User: The target is a C-type lectin-like protein from Testudinoidea: MEPVTYFSLCLLGCLICSHSLAAPPLSAGAQAVACPTGWFSFHDTCYRFFYQEKNWMEAEAHCQHQRHGAHLISIQSPGENKMLAHYIKEYHKKNRAVWIGLSDPTEDQGWRWTDNSMLSFTAWEKGQPNNLKANEHCAGSSPDSGFQKWHDYPCEERFSFICKHKP

The starting design is a 70-residue minibinder: MGPSIVSELFRLAEAGLSKEQRRAVLGLSLEEIYRALKERFPNDPEEVEVGLEFVMSPADAKELVRRMSQ

Where does it sit?

Advisor: It lies against a target helix bearing K82, M83, H86, Y87, E90 and Y91, and the neighbouring stretch from F40 to H43. Binder F10, on helix 1, and F54, on helix 4, cover a largely aromatic patch, with polar contacts around them. All structures and outcomes here are computed, not measured.

User: Trial 1 makes the binder mutations S7R and E14A. What is their impact on binding strength?

Advisor: Predicted binding strength increases greatly, and both enter the working design, the best so far and the basis for each next trial. On helix 1, S7 only grazes target E90 and Y91, whereas R7 packs and hydrogen-bonds with both and forms a salt bridge to E90, despite the nearby positive charge of target K93. A14 gives up the glutamate's hydrogen bonds to target Y87 and Y91 but still touches F40. Arginine's reach plausibly helps, though this trial cannot divide the credit.

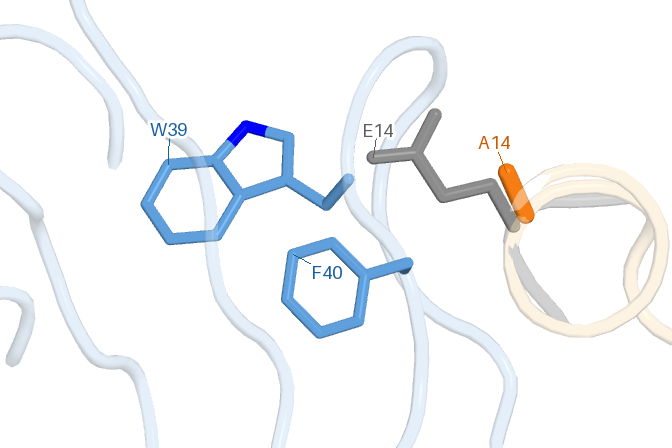
E14A beside target W39 and F40, with the old binder laid onto the new pose, the old side chain gray, the new one orange and target residues blue. Here and below, any dashes link polar atoms that lie close in one sampled model; only those that persist from model to model count as bonds in the text.

User: Trial 2, true or false: with R7S and E47N, the binder no longer binds as well as the working design.

Advisor: True, it is predicted to bind far less well. The mutations remove the arginine that engages target E90 and Y91, and a helix 4 glutamate that lies against target K82 and H86 and hydrogen-bonds to Q148. No reliable pose emerges, but serine is probably too short to replace the arginine.

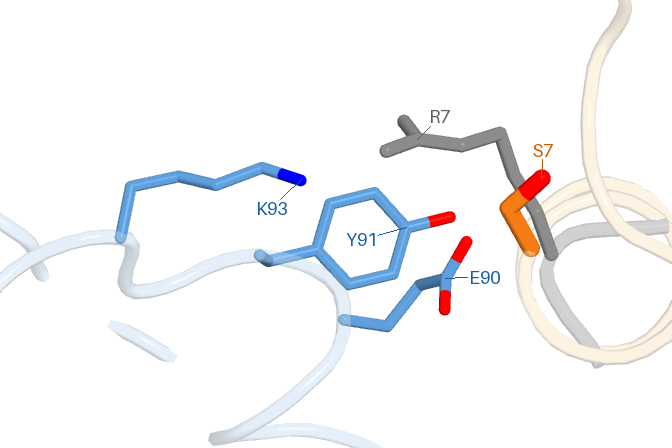
R7S with target E90, Y91 and K93.

User: Do R11L and A14L improve complementarity in trial 3?

Advisor: No, modelled binding worsens sharply. On helix 1, R11 just brushes target Y91, and A14 rests on target F40. The variant cannot be placed with confidence. Leucine may crowd the space that alanine fits, or the loss of R11 may be enough.

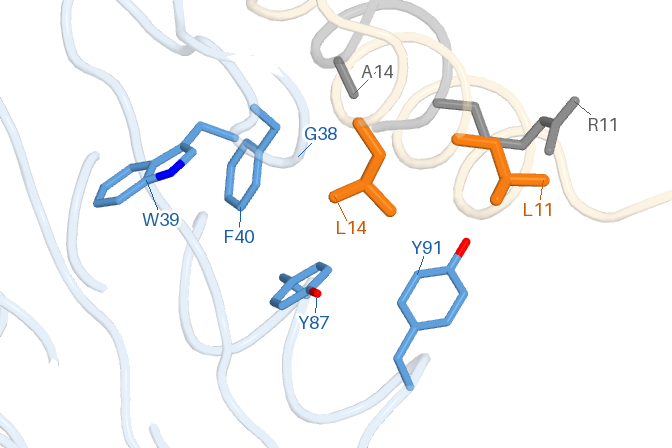
A14L and R11L near target F40, Y87 and Y91.

User: What does R11M alone do in trial 4?

Advisor: Predicted binding strength falls steeply, leaving no dependable pose. Methionine keeps a long, flexible side chain but drops the charge. Position 11 thus matters by itself, although its faint contact with target Y91 does not explain why.

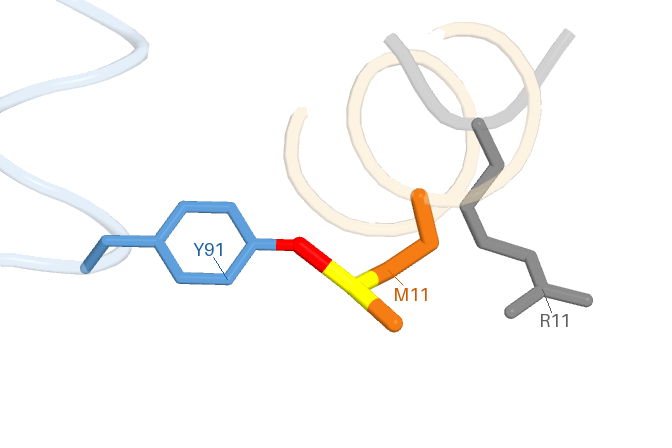
R11M beside target Y91.

User: Trial 5 brings F41I and E53A. True or false: the binder no longer binds as well.

Advisor: True, computed binding is much weaker. Binder F41, in a loop, leans on target H86, while E53, on helix 4, lies against target F42 and H43 and hydrogen-bonds to the latter. The new contacts are uncertain, but isoleucine lacks the flat ring and alanine cannot make that hydrogen bond. Either loss could matter.

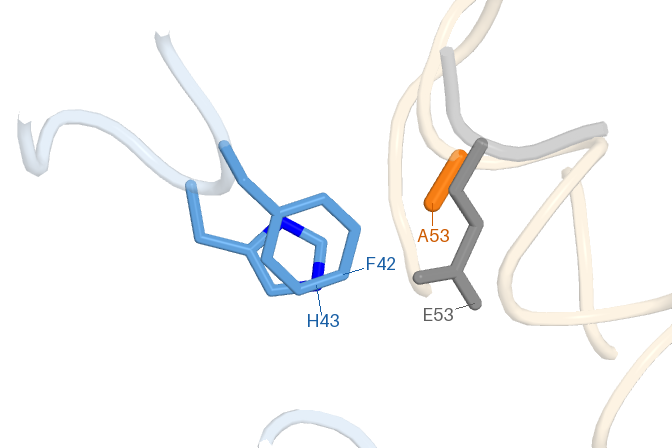
E53A with target F42 and H43.

User: Do K19P and E39R give a better fit in trial 6?

Advisor: No, predicted binding worsens. K19, on helix 2, skims target H43, while P19 has no lasting contact, and neither residue at position 39, on helix 3, has one. The pose shifts, and binder R22 gains a hydrogen bond to target S41. Proline may disturb the local backbone, but the contacts give no clear cause.

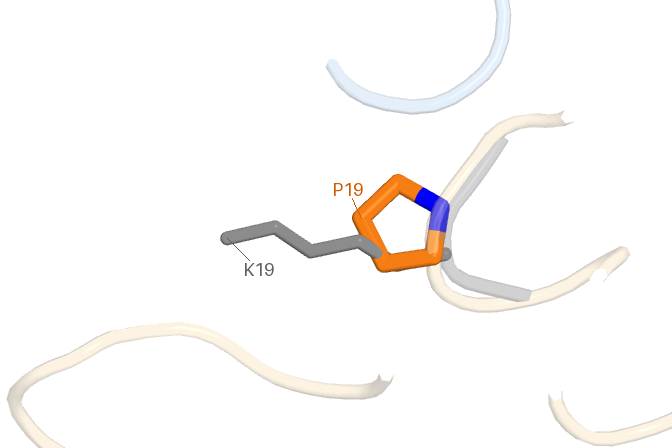
K19P, with the old binder laid onto the new pose and no target residue near enough to draw.

User: Identify the impact of F41N and E46D in trial 7.

Advisor: Binding strength is expected to decrease. The ring of binder F41 packs against target H86, which N41 hardly reaches. On helix 4, D46 still meets target K82, as E46 does. The lost ring is the likelier cause, though it is not tested alone.

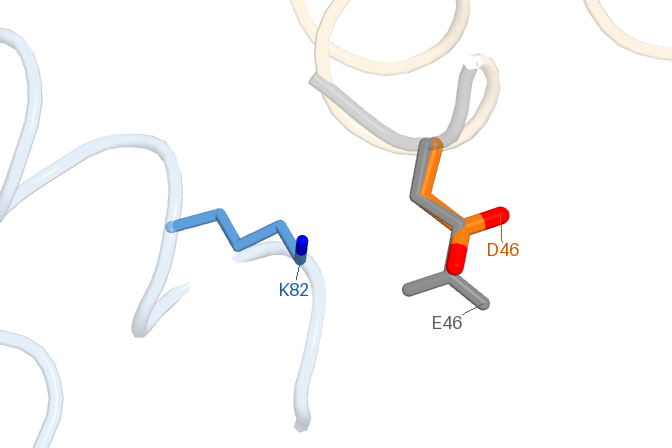
E46D beside target K82.

User: Trial 8 makes A13I and E20D. Is it true that binding falls below the working design's?

Advisor: Yes, far below, by prediction, and the pose is unresolved. A13, on helix 1, makes a backbone-to-backbone hydrogen bond with target S41, whereas binder E20 has no stable contact. Such a bond needs the chains close together, which a bulky, branched isoleucine may prevent.

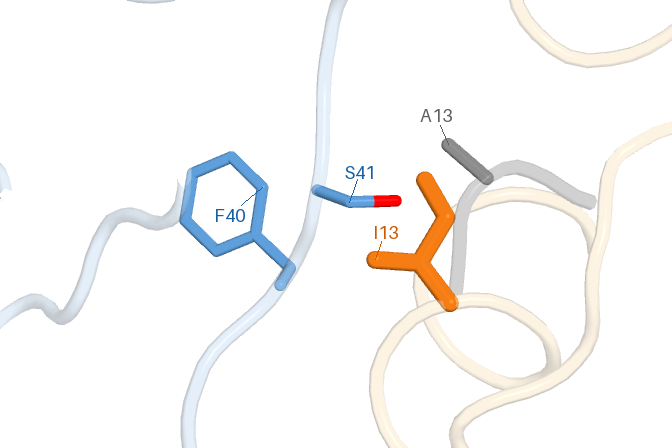
A13I with target F40 and S41.

User: Do R7K and R40Q improve complementarity in trial 9?

Advisor: No, computed binding worsens greatly. K7 still touches target Y91 but lacks arginine's salt bridge and hydrogen bonds. On helix 3, Q40 replaces another salt bridge to target E90 with a hydrogen bond. Binder V6 gains contact with target H86 and binder E46 pairs with target K82, while binder V50 leaves target F42. Losing both charge pairs with E90 probably outweighs the gains.

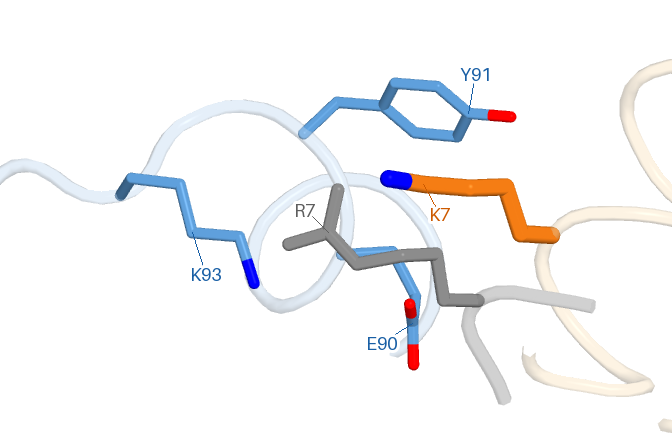
R7K near target E90, Y91 and K93.

User: How does R11F affect binding strength in trial 10?

Advisor: It drops a long way in the prediction. The pose moves, and F11 only grazes target L12 and Y91, adding little to arginine's light touch on Y91. Leucine, methionine and phenylalanine here all appear in much weaker variants, suggesting that the position prefers a charged or polar residue.

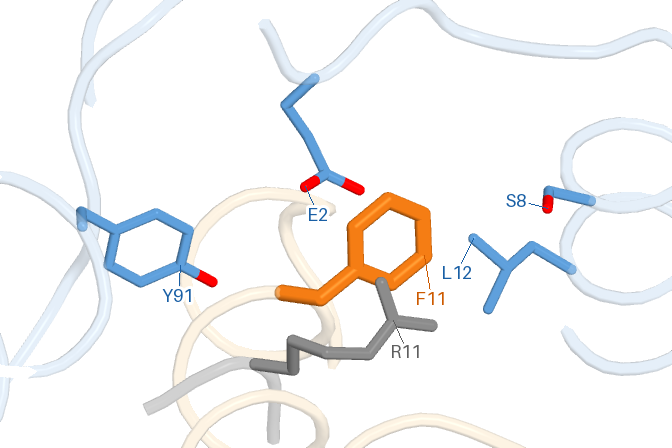
R11F with target E2, S8, L12 and Y91.

User: Trial 11, true or false: with V48I and G51L, the binder no longer binds as well.

Advisor: False, it is predicted to bind better, and both helix 4 mutations join the working design. G51 has no steady contact, but L51 reaches target H86; position 48 stays off the target either way. Binder A13 gains packing on target F40, and the salt bridge to target K82 passes from binder D44 to E46. Binder V50 and P58 lose touch with target M83 and H43, respectively. Leucine may fill a gap and steady the helix better than glycine, though I48 could also contribute.

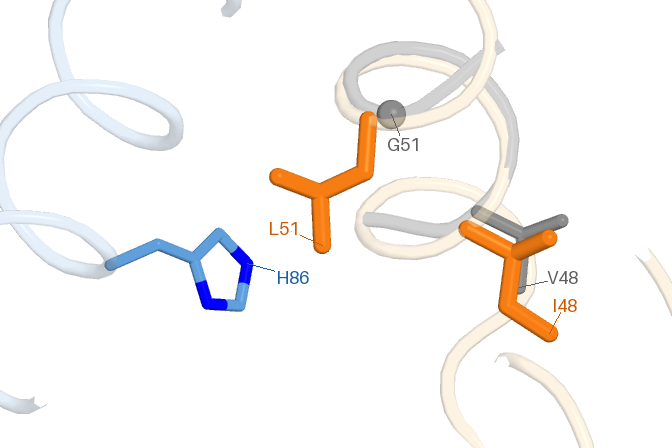
G51L and V48I with target H86.

User: Does V6N improve the fit in trial 12?

Advisor: No, modelled binding becomes much worse. V6, on helix 1, nestles against target E90, and the N6 variant has no trustworthy pose. Asparagine is polar and generally a poor helix former, so it may weaken that packing or unsettle the turn carrying binder R7.

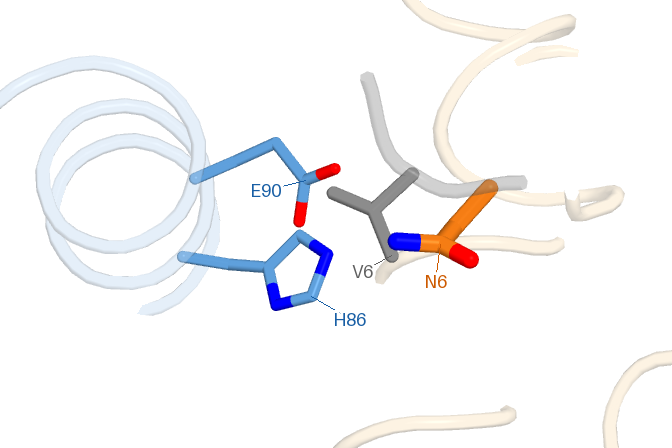
V6N beside target H86 and E90.

User: What is the impact of F54A in trial 13?

Advisor: Predicted binding strength decreases sharply. F54, on helix 4, covers target F42 and M83, and with alanine the binder's placement becomes uncertain. A methyl group probably leaves a hollow where the ring buries these hydrophobic side chains.

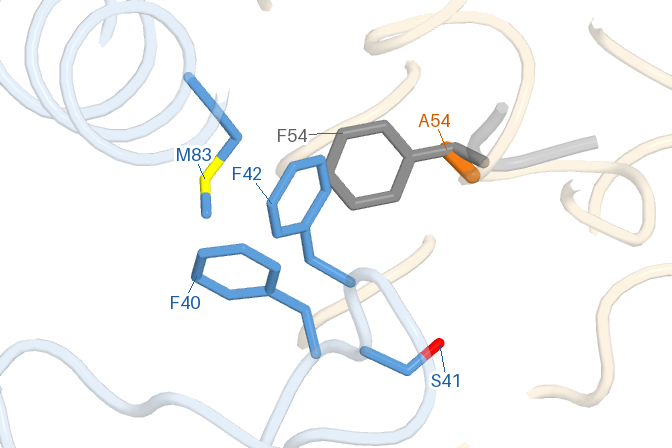
F54A with target F40, S41, F42 and M83.

User: Trial 14 pairs A13L with R40V. True or false: binding is no longer as good.

Advisor: True, it is expected to be far weaker, with no convincing pose. Binder A13 fits against target F40 and bonds to the S41 backbone, while binder R40 forms a salt bridge with target E90. Valine cannot pair charges, and leucine may be too large. Both enlargements of A13 fare badly, but each comes with a second mutation.

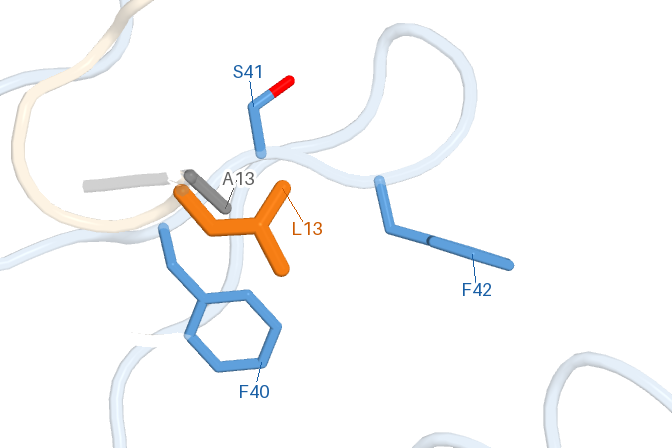
A13L near target F40, S41 and F42, with the variant laid onto the earlier design's pose.

User: Do K19S and E53V improve complementarity in trial 15?

Advisor: No, computed binding worsens greatly. Neither K19 nor S19 holds a target contact here. V53 keeps the packing against target F42 and H43 but loses glutamate's hydrogen bond to H43. Binder E47 and V50 gain contacts around target K82, while binder R7 stops packing against target E90. As with E53A, the missing hydrogen bond is a plausible cause, though neither trial isolates it.

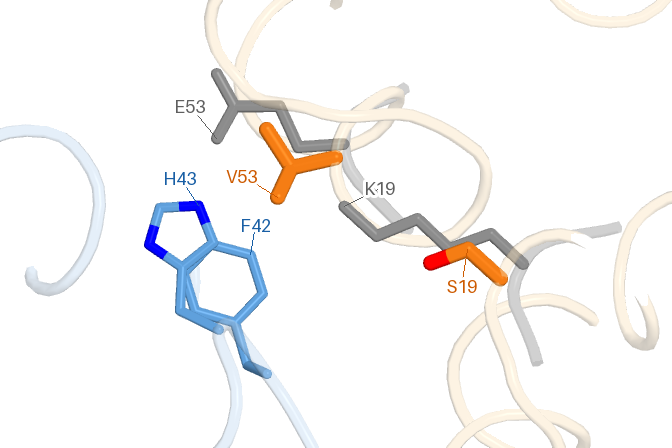
E53V and K19S with target F42 and H43.

User: Identify the impact of L17I in trial 16.

Advisor: Predicted binding strength is essentially unaffected, so the working design keeps L17. Either side chain at this loop position merely brushes target A32, which may be why the swap is tolerated. Binder R7 loses its packing against target E90 at no evident cost.

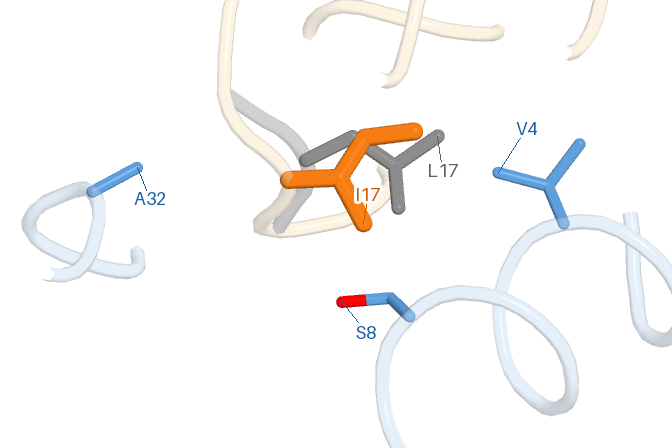
L17I near target V4, S8 and A32, with the old binder laid onto the new pose.

User: Trial 17, true or false: with E47S, the binder no longer binds as well as the working design.

Advisor: False, it is predicted to bind better, and the mutation is kept. On helix 4, S47 retains glutamate's packing and hydrogen bond with target H86 but withdraws from target K82, whose salt bridge returns from binder E46 to D44. Binder F54 gains contact with target F40, while binder R7 loses packing against target E90. Serine may let the helix settle more snugly and ease crowding among the binder's negative charges.

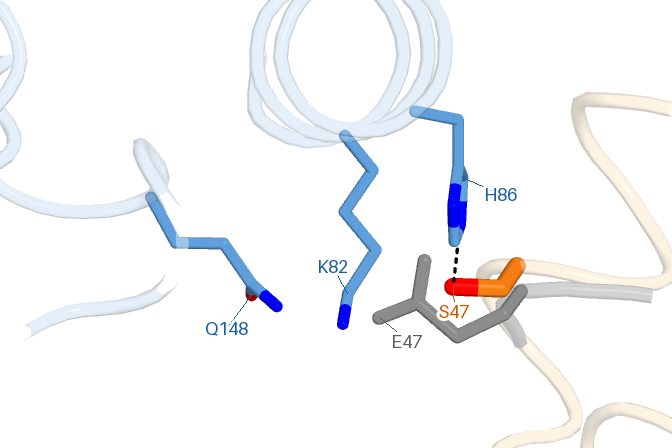
E47S with target K82, H86 and Q148.

User: Which design ranks best overall?

Advisor: The one from trial 17, carrying S7R, E14A, E47S, V48I and G51L. It is predicted to bind far better than the start, with a confidently modelled interface.

Its sequence is: MGPSIVRELFRLAAAGLSKEQRRAVLGLSLEEIYRALKERFPNDPESIEVLLEFVMSPADAKELVRRMSQ

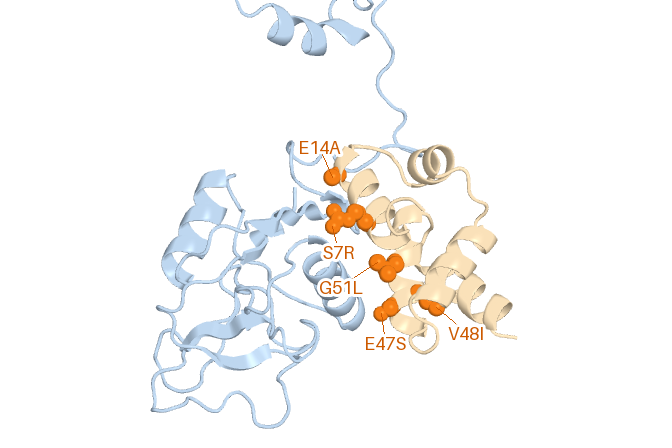
The whole final complex, with the target pale blue, the binder pale orange and side chains that differ from the start as orange spheres.

User: What does this target want from a binder?

Advisor: The predictions favor an aromatic centre, with binder F10 against target F40, M83, H86, Y87 and Y91, and binder F54 against target F40, F42 and M83, supported by binder V50. Of these three, only F54 is tested by mutation. Beside target F40, they favor small residues at binder positions 13 and 14, leaving room for the backbone bond to target S41.

Along the target helix, the favored binder offers V6 and R7 to target E90, and surrounds target H86 with an aromatic F41, a small polar S47 and a hydrophobic L51. At the edges, acidic binder residues meet the target: D44 pairs with K82, and E53 hydrogen-bonds to H43.

In the binder, the predictions argue against shrinking F54, placing asparagine at 6 or making 11 hydrophobic, slight as its contact is. Less certainly, because those mutations come in pairs, they also disfavor enlarging A13, removing the ring at 41 or the hydrogen bond at 53, and replacing R7 or R40, even when lysine preserves the charge at 7.